User: The target is a LytTR family transcriptional regulator from Staphylococcus.

Target sequence: MKLRLNIGNAYPEECVSIEGPEMTEEIQQLVSYVDDLGRLTEIKGSIEDDIYFLNVKDIRSFMSLNKKIYAYTRDTEYSVAYRLYELESALPTQFVRISKSEIVNIDAIYKLQLQANGLIRIYFNNIDYTHSSRRYLKMIKERLSL

Starting minibinder: EKMKEVYKVFLFANDDNTATVTAFRLDDGTYILRILAVQDGFERLRNIRMSKERMKRTKERKKKDYGGNYIEL

In silico complex, binder last:
Amino acid sequence: MKLRLNIGNAYPEECVSIEGPEMTEEIQQLVSYVDDLGRLTEIKGSIEDDIYFLNVKDIRSFMSLNKKIYAYTRDTEYSVAYRLYELESALPTQFVRISKSEIVNIDAIYKLQLQANGLIRIYFNNIDYTHSSRRYLKMIKERLSL
Amino acid sequence: EKMKEVYKVFLFANDDNTATVTAFRLDDGTYILRILAVQDGFERLRNIRMSKERMKRTKERKKKDYGGNYIEL
């Protein structure tokens, strides 16, 4: 793969151009890296009056409960001031909408359990779990190569 | 670690949006707050470790948000 750089005042915006005869796994990895540029790496979460700066890689899920949005890390729940649709567009691509009420970090998935009704139960460890809805099932299966 | 259940409440926002919140005390004086949320027929389970003071504030916030029933053990 050849690298070409054109840097200077003649280029008012940053641009990545990837050229090749076919889509390869290596090219797909470059595309994914570029797509995640400019995505949130840190968000504010709160517990009462305390504000925390959360690294998104440490967030397992975002969940809507009674019109309030929460972020869940390994041991902690934080309130967040984003709506799920804002998070869906602003977060790195490992964050996947699994229902009207939940976004999951697929890098935080411990195991999946295919259920008899065709739904997927998603575990974050031996205890903590959630479910995908039927509406999102096809997208989740494609993301996880199921 | 041994856990002792010290608090359980059923919270109700509407027929499709409920939560059971259970607090367990650990031997080291910290707590686990277990949230079993059911929303639109889908259940979700979370366990959150926290201090006694954080647990008390979180409990009151969840009660305010849902207006739930209170059961003290």
């Amino acid at each position: 793969m050849k690298l070409r750089l054109n840097i200077g005042n003649a280029y008012p915006e940053e641009c990545v151009s990837i050229e090749g005869p076919e889509m390869t796994e290596e090219i797909q990895q470059l595309v994914s890296y570029v797509d995640d540029l400019g995505r949130l790496t840190e968000i504010k979460g709160s517990i009462e009056d305390d504000i925390y700066f959360l690294n998104v890689k440490d967030i397992r899920s975002f969940m809507s409960l009674n019109k309030k949005i929460y972020a869940y890390t390994r041991d902690t729940e934080y309130s967040v001031a984003y709506r799920l649709y804002e998070l869906e567009s602003a977060l790195p691509t490992q964050f996947v909408r699994i229902s009207k009420s939940e976004i999951v970090n697929i890098d935080a998935i411990y195991k999946l359990q295919l259920q008899a009704n065709g739904l997927i139960r998603i575990y974050f460890n031996n205890i903590d779990y959630t479910h995908s809805s039927r509406r999102y099932l096809k997208m989740i299966k494609e993301r996880l190569s199921l | 670690e041994k856990m002792k259940e010290v608090y359980k409440v059923f919270l109700f926002a509407n027929d499709d949006n409920t939560a059971t919140v259970t607090a367990f005390r650990l031997d080291d004086g910290t707590y686990i707050l277990r949230i079993l949320a059911v929303q639109d027929g889908f259940e979700r389970l979370r366990n959150i470790r926290m201090s006694k003071e954080r647990m008390k504030r979180t409990k009151e916030r969840k009660k305010k948000d849902y207006g739930g029933n209170y059961i003290e053990l």

Expert: All structures and outcomes here are computer predictions, with nothing measured in a lab.

User: What does the binder swap K64E do as a first step?

Expert: It scores about level with the start, so it is not kept. Neither lysine nor glutamate at this helix position holds a steady contact with the target.

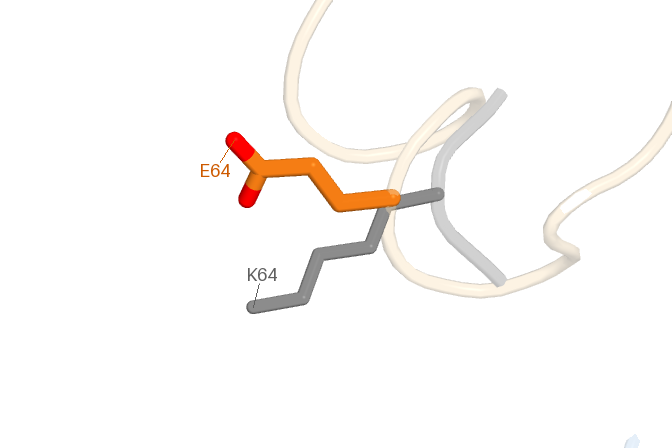
K64E is shown with the old side chain gray and the new one orange; target residues, blue in close-ups, are too distant to appear. In every panel, a dashed line is a polar contact in that particular model; the text goes by what most predictions agree on, which may be fewer bonds.

User: What about R61M, in the same helix?

Expert: Predicted binding hardly changes, and R61 stays. Arginine forms a salt bridge with target E77, whereas methionine rests against target E48, so one contact may offset the other.

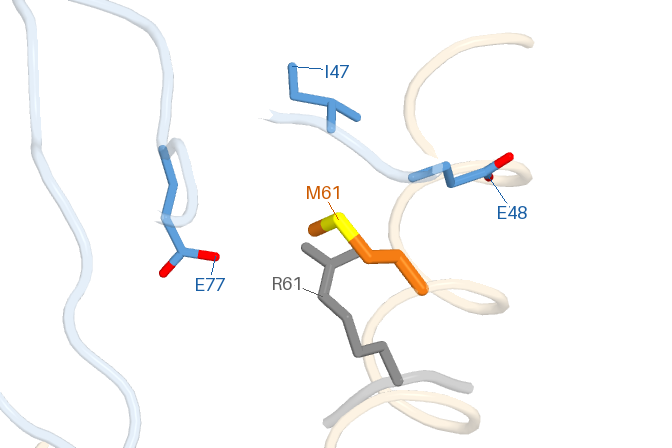
R61M is shown with target I47, E48 and E77.

User: And E43F?

Expert: This also ties with the start and is set aside. On the binder's fourth strand, phenylalanine gives up glutamate's hydrogen bond and packing with target Y129. The backbone hydrogen bond to target H131 survives and may matter more than the side chain.

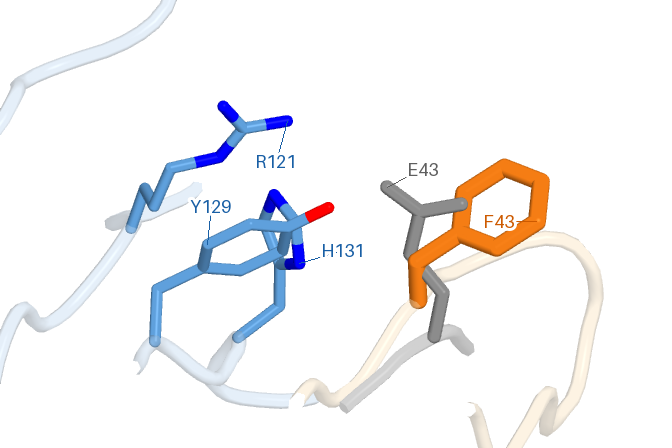
E43F is shown with target R121, Y129 and H131.

User: How does F42L fare next door?

Expert: It is predicted to bind better and becomes the best design so far. Phenylalanine lies against target L119, H131 and S133, while leucine trades target L119 for S132. The smaller side chain may fit this stretch more comfortably.

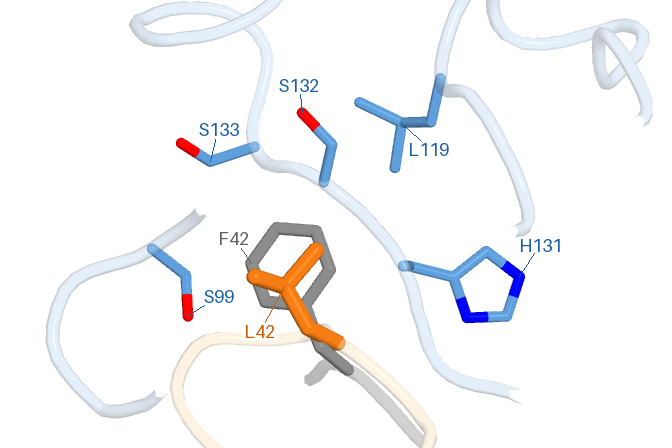
F42L is shown with target S99, L119, H131, S132 and S133.

User: What happens on adding I48L?

Expert: It scores above the best design so far and is carried forward. Further along the fourth strand, isoleucine touches target Y72 and E77, and leucine meets target D75, T76 and E77. Branching further from the backbone may help it reach that loop. Binder R46 also gains contact with target M63.

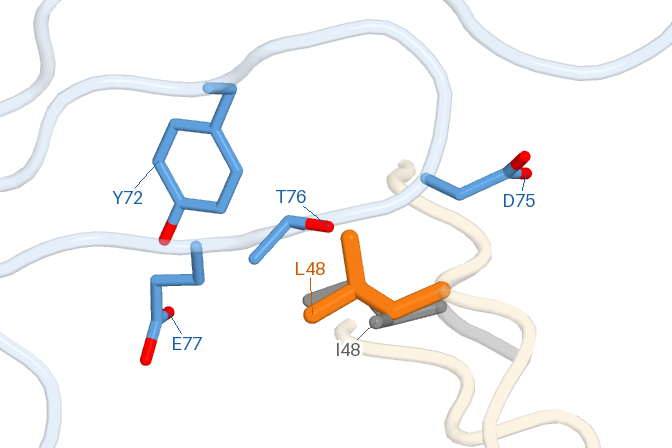
I48L is shown with target Y72, D75, T76 and E77.

User: What about I35M/Q39R?

Expert: The pair is predicted to bind worse and is dropped. Both sit on the third strand, where position 35 only grazes the target with either residue. Arginine keeps glutamine's hydrogen bond to the backbone of target S64, but merely touches target S101 instead of bonding to it. Binder F12 loses target L65 and N66, and binder R46 loses target M63. Neither swap can be blamed alone.

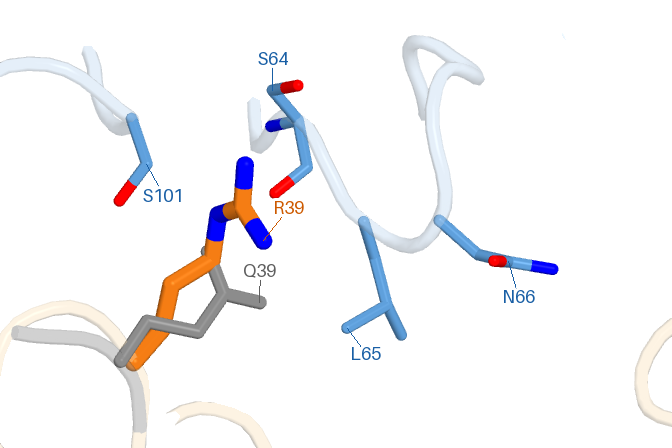
Q39R is shown with target S64, L65, N66 and S101.

User: And L48S?

Expert: It scores far below the best design so far, so leucine stays. Leucine lies along target D75, T76 and E77, but with serine the binder cannot be placed reliably. A small polar side chain probably lacks the bulk this spot needs.

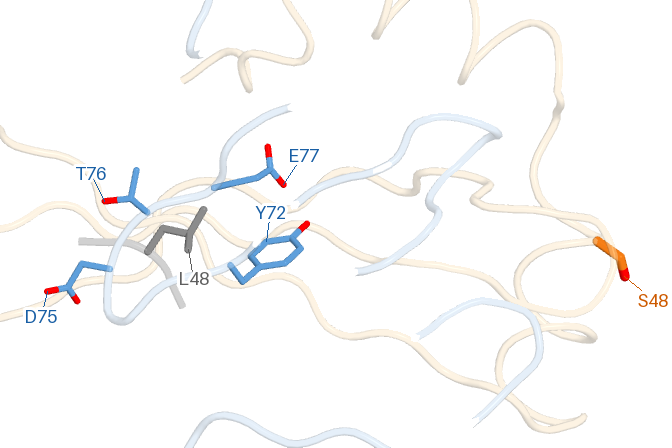
L48S is overlaid on the earlier design's pose, with target Y72, D75, T76 and E77.

User: What does N47Q do?

Expert: Predicted binding is far worse, and the swap is discarded. On the fourth strand, N47 hydrogen-bonds to target D128 through both backbone and side chain. The variant has no trustworthy placement, so it is only an inference that glutamine's extra carbon spoils this geometry.

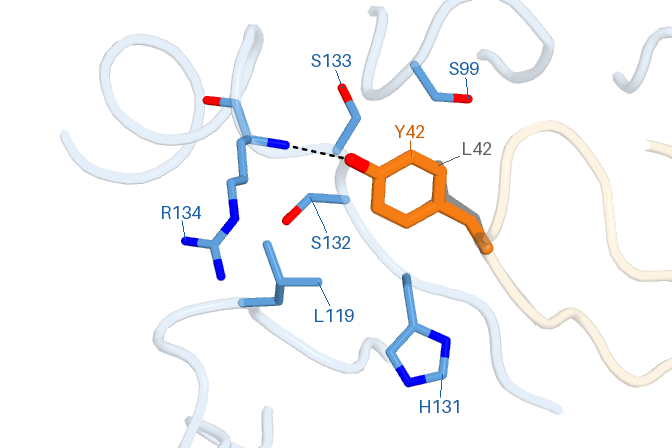
L42Y is shown with target S99, L119, H131, S132, S133 and R134.

User: That question skips L42Y/Y66H, the step between L48S and N47Q. How does that pair fare?

Expert: It scores below the best design so far and is not kept. Tyrosine at 42 trades target S132 for L119 and hydrogen-bonds to the backbone of target R134. In the helix, histidine loses Y66's packing with target N66 and hydrogen bond to target Y70. Binder R44 also loses its bond to target S101. Either swap could be responsible. N47Q, which follows it, therefore starts from the same design.

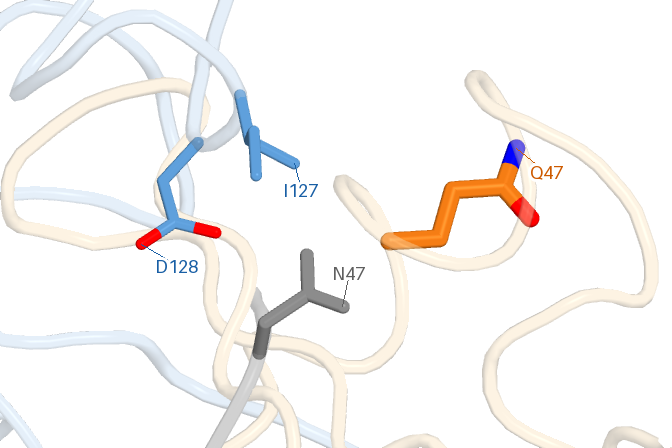
N47Q is overlaid on the earlier design's pose, with target I127 and D128.

User: What about R49I?

Expert: It falls far below the best design so far, and R49 stays. This fourth-strand arginine only brushes target D75, yet the variant has no dependable placement. The contacts do not explain so large a loss.

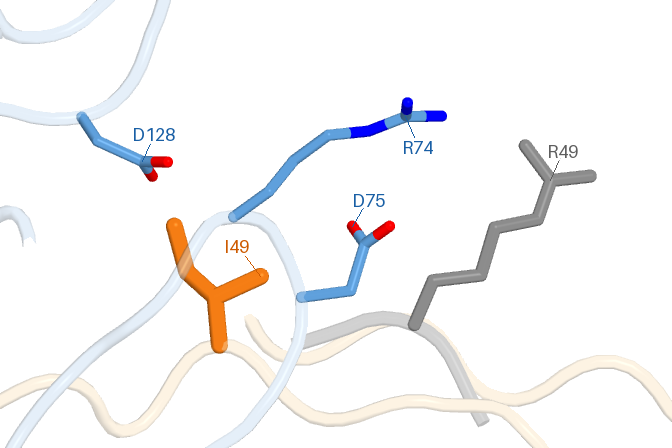
R49I is overlaid on the earlier design's pose, with target R74, D75 and D128.

User: And Y66Q?

Expert: It is predicted to bind worse and is dropped. Like histidine, glutamine loses tyrosine's contacts with target N66 and Y70, suggesting that the large phenolic ring is useful. Binder R49 engages target D75 more closely, but binder R44 loses target S99, and binder R46 loses target F124 and Y129.

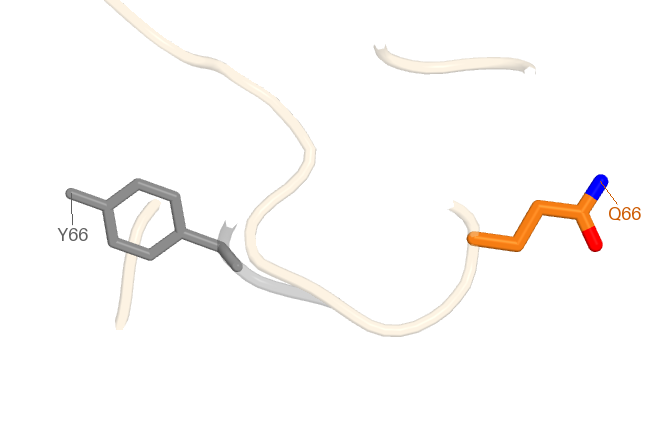
Y66Q is shown with the old binder overlaid on the new pose and no target residue near enough to draw.

User: How does R46T fare?

Expert: It scores above the best design so far and takes its place. In the middle of the fourth strand, arginine forms a salt bridge with target E102, hydrogen-bonds to target S61 and the Y129 backbone, and touches target M63, Y72 and F124. Threonine keeps only target Y72.

Elsewhere, binder R49 and R54 gain hydrogen bonds to target D75, while binder R44 loses its bonds to target S99 and S101, and binder R61 leaves target E48. The contacts alone do not explain the gain, though threonine's preference for strands may help.

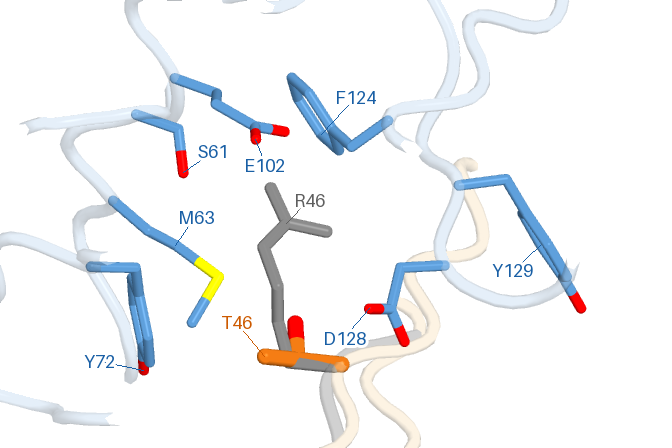
R46T is shown with target S61, M63, Y72, E102, F124, D128 and Y129.

User: What does R25E do?

Expert: Predicted binding is about the same, so R25 stays. Neither residue at this second-strand position steadily touches the target. Binder E43 gains a salt bridge with target R121 and binder R61 touches target E48, to no evident benefit.

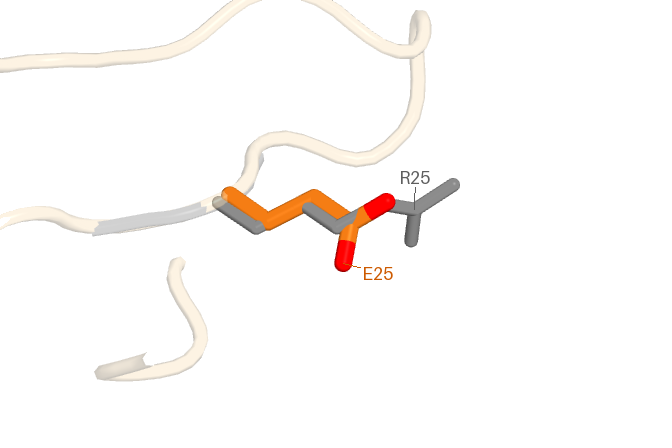
R25E is shown with no target residue near enough to draw.

User: What about K64E on the present design?

Expert: This time it is predicted to bind better, and it is kept. Lysine has no lasting contact, but glutamate now forms a salt bridge with target K68. Among other shifts, binder Q39 bonds to target S101, and binder R49 pairs backbone to backbone with target D75. The same swap is neutral in the first step, so its value seems to depend on the intervening changes.

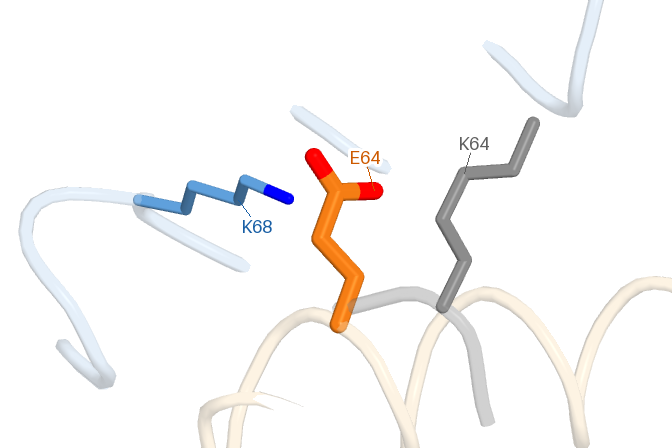
K64E is shown with target K68, the old binder overlaid on the new pose.

User: And L48I/R57F?

Expert: The pair scores far below the best design so far and is dropped. Position 48 still touches target Y72, D75, T76 and E77, and helix position 57 still meets target E48. However, binder Q39, R61 and E64 lose their respective contacts with target S101, Y70 and K68, while binder F12 gains target L65 and N66. The binder may sit differently, through either swap or both.

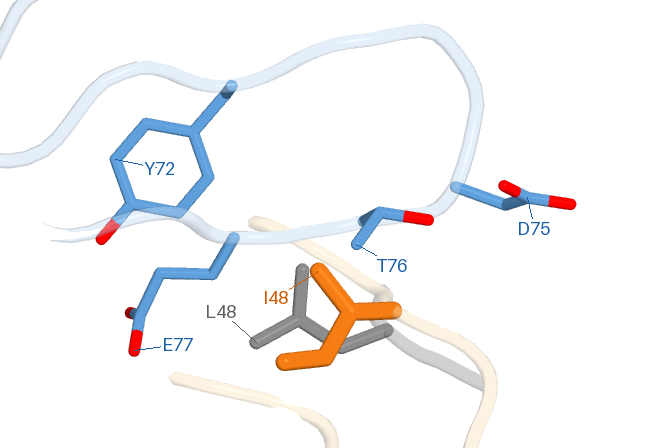
L48I is shown with target Y72, D75, T76 and E77.

User: How about L36I/R57V?

Expert: It is predicted to bind far worse, and neither swap is kept. On the third strand, position 36 loses its faint touch on target Y129. Valine still meets target E48, though a nonpolar side chain may suit that acid poorly. Binder N47 loses a hydrogen bond to target D128, and binder R61 and D65 lose packing with target Y70 and L65, respectively. The swaps' effects cannot be separated.

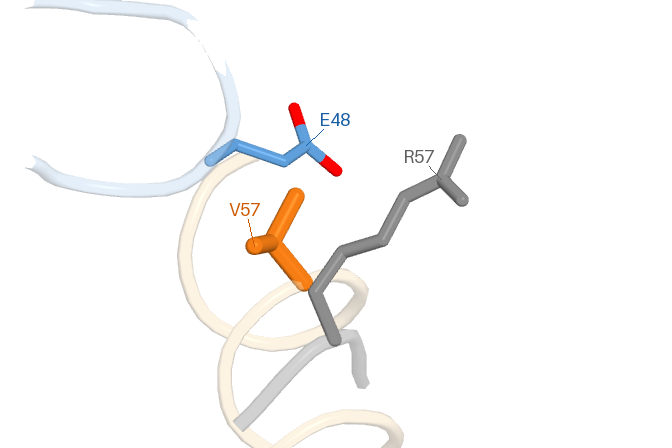
R57V is shown with target E48.

User: What does R57Q/K59I do?

Expert: It scores above the best design so far, and both helix swaps carry forward. Glutamine rests against target E48 as arginine does, and position 59 has no steady contact before or after. Binder D65 gains a backbone hydrogen bond to target N66. The helix may settle better, but neither swap can take sole credit.

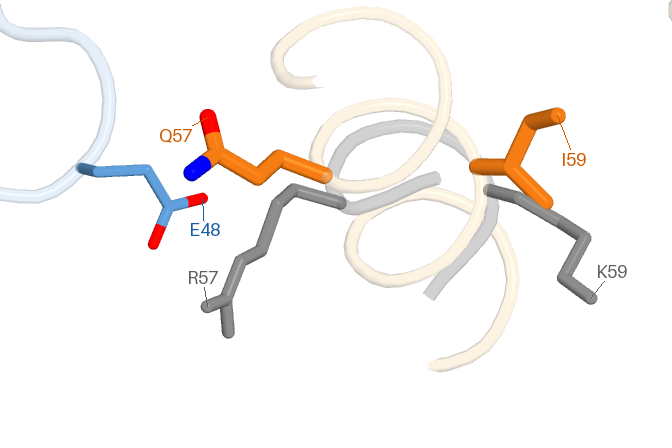
R57Q/K59I is shown with target E48.

User: And Q39D?

Expert: It scores about level, so Q39 stays. Aspartate loses the hydrogen bonds to target S101 and the S64 backbone, while binder E43 gains a salt bridge with target R121. The lost bonds may be dispensable, or the bridge may compensate.

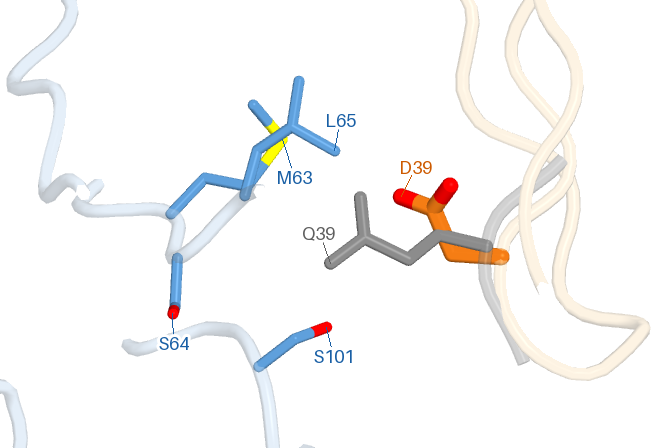
Q39D is shown with target M63, S64, L65 and S101.

User: What about L48I alone?

Expert: It is predicted to bind worse, and leucine stays. Isoleucine holds target Y72 and D75 but loses target T76 and E77. Binder R49's backbone pairing with target D75 goes too, as do the salt bridges from binder R54 and R61 to target D50 and E48, respectively. Together with the earlier I48L step, this suggests that shape matters here as well as size.

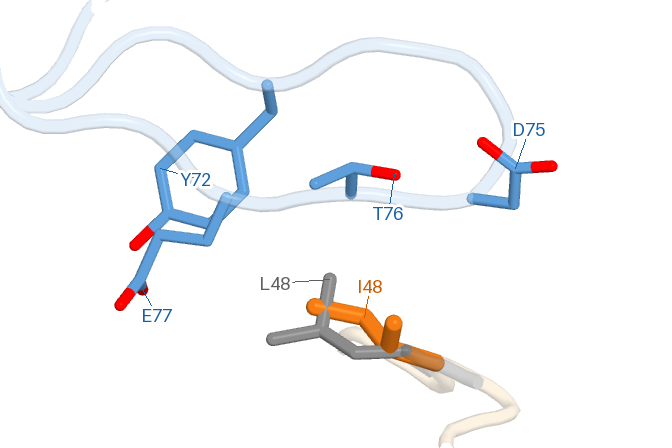
L48I is shown with target Y72, D75, T76 and E77.

User: Which design is best overall?

Expert: The one carrying F42L/R46T/I48L/R57Q/K59I/K64E, which scores far above the start and has a confidently predicted interface.

Its sequence: EKMKEVYKVFLFANDDNTATVTAFRLDDGTYILRILAVQDGLERLTNLRMSKERMKQTIERKKEDYGGNYIEL

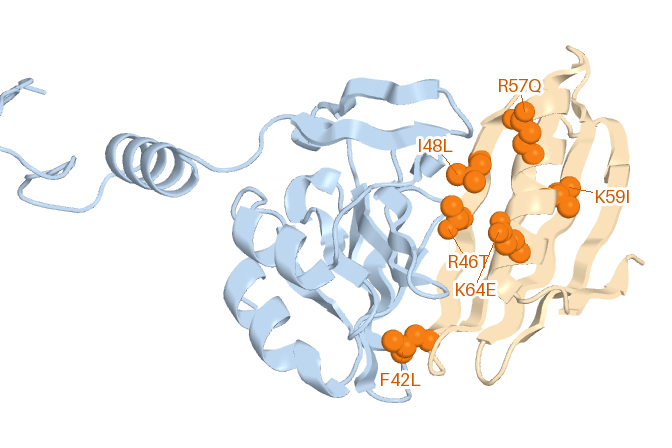
The final complex is shown with the target pale blue, the binder pale orange and side chains that differ from the start as orange spheres.

User: What does this target want from a binder?

Expert: The predictions favor a binder strand, positions 42 to 49, anchored by backbone hydrogen bonds to target H131, Y129, D128 and D75, with binder R44 bridging to target E102. Along it they prefer leucine to phenylalanine at 42, compact threonine to arginine at 46, short polar asparagine at 47, leucine's bulk and shape at 48, and arginine at 49.

In the helix, they favor tyrosine at 66 and complementary charges, with binder E64 and D65 facing target K68 and binder R61 and K62 facing target E77, although 61 tolerates methionine. Binder Q57 and I59 are supported only as a pair, and positions 25, 39 and 43 each tolerate a quite different side chain.

The predictions argue against serine or isoleucine at 48, glutamine at 47 or 66, and isoleucine at 49. Hydrophobic residues at 57 also look unfavorable, though they appear only alongside other swaps.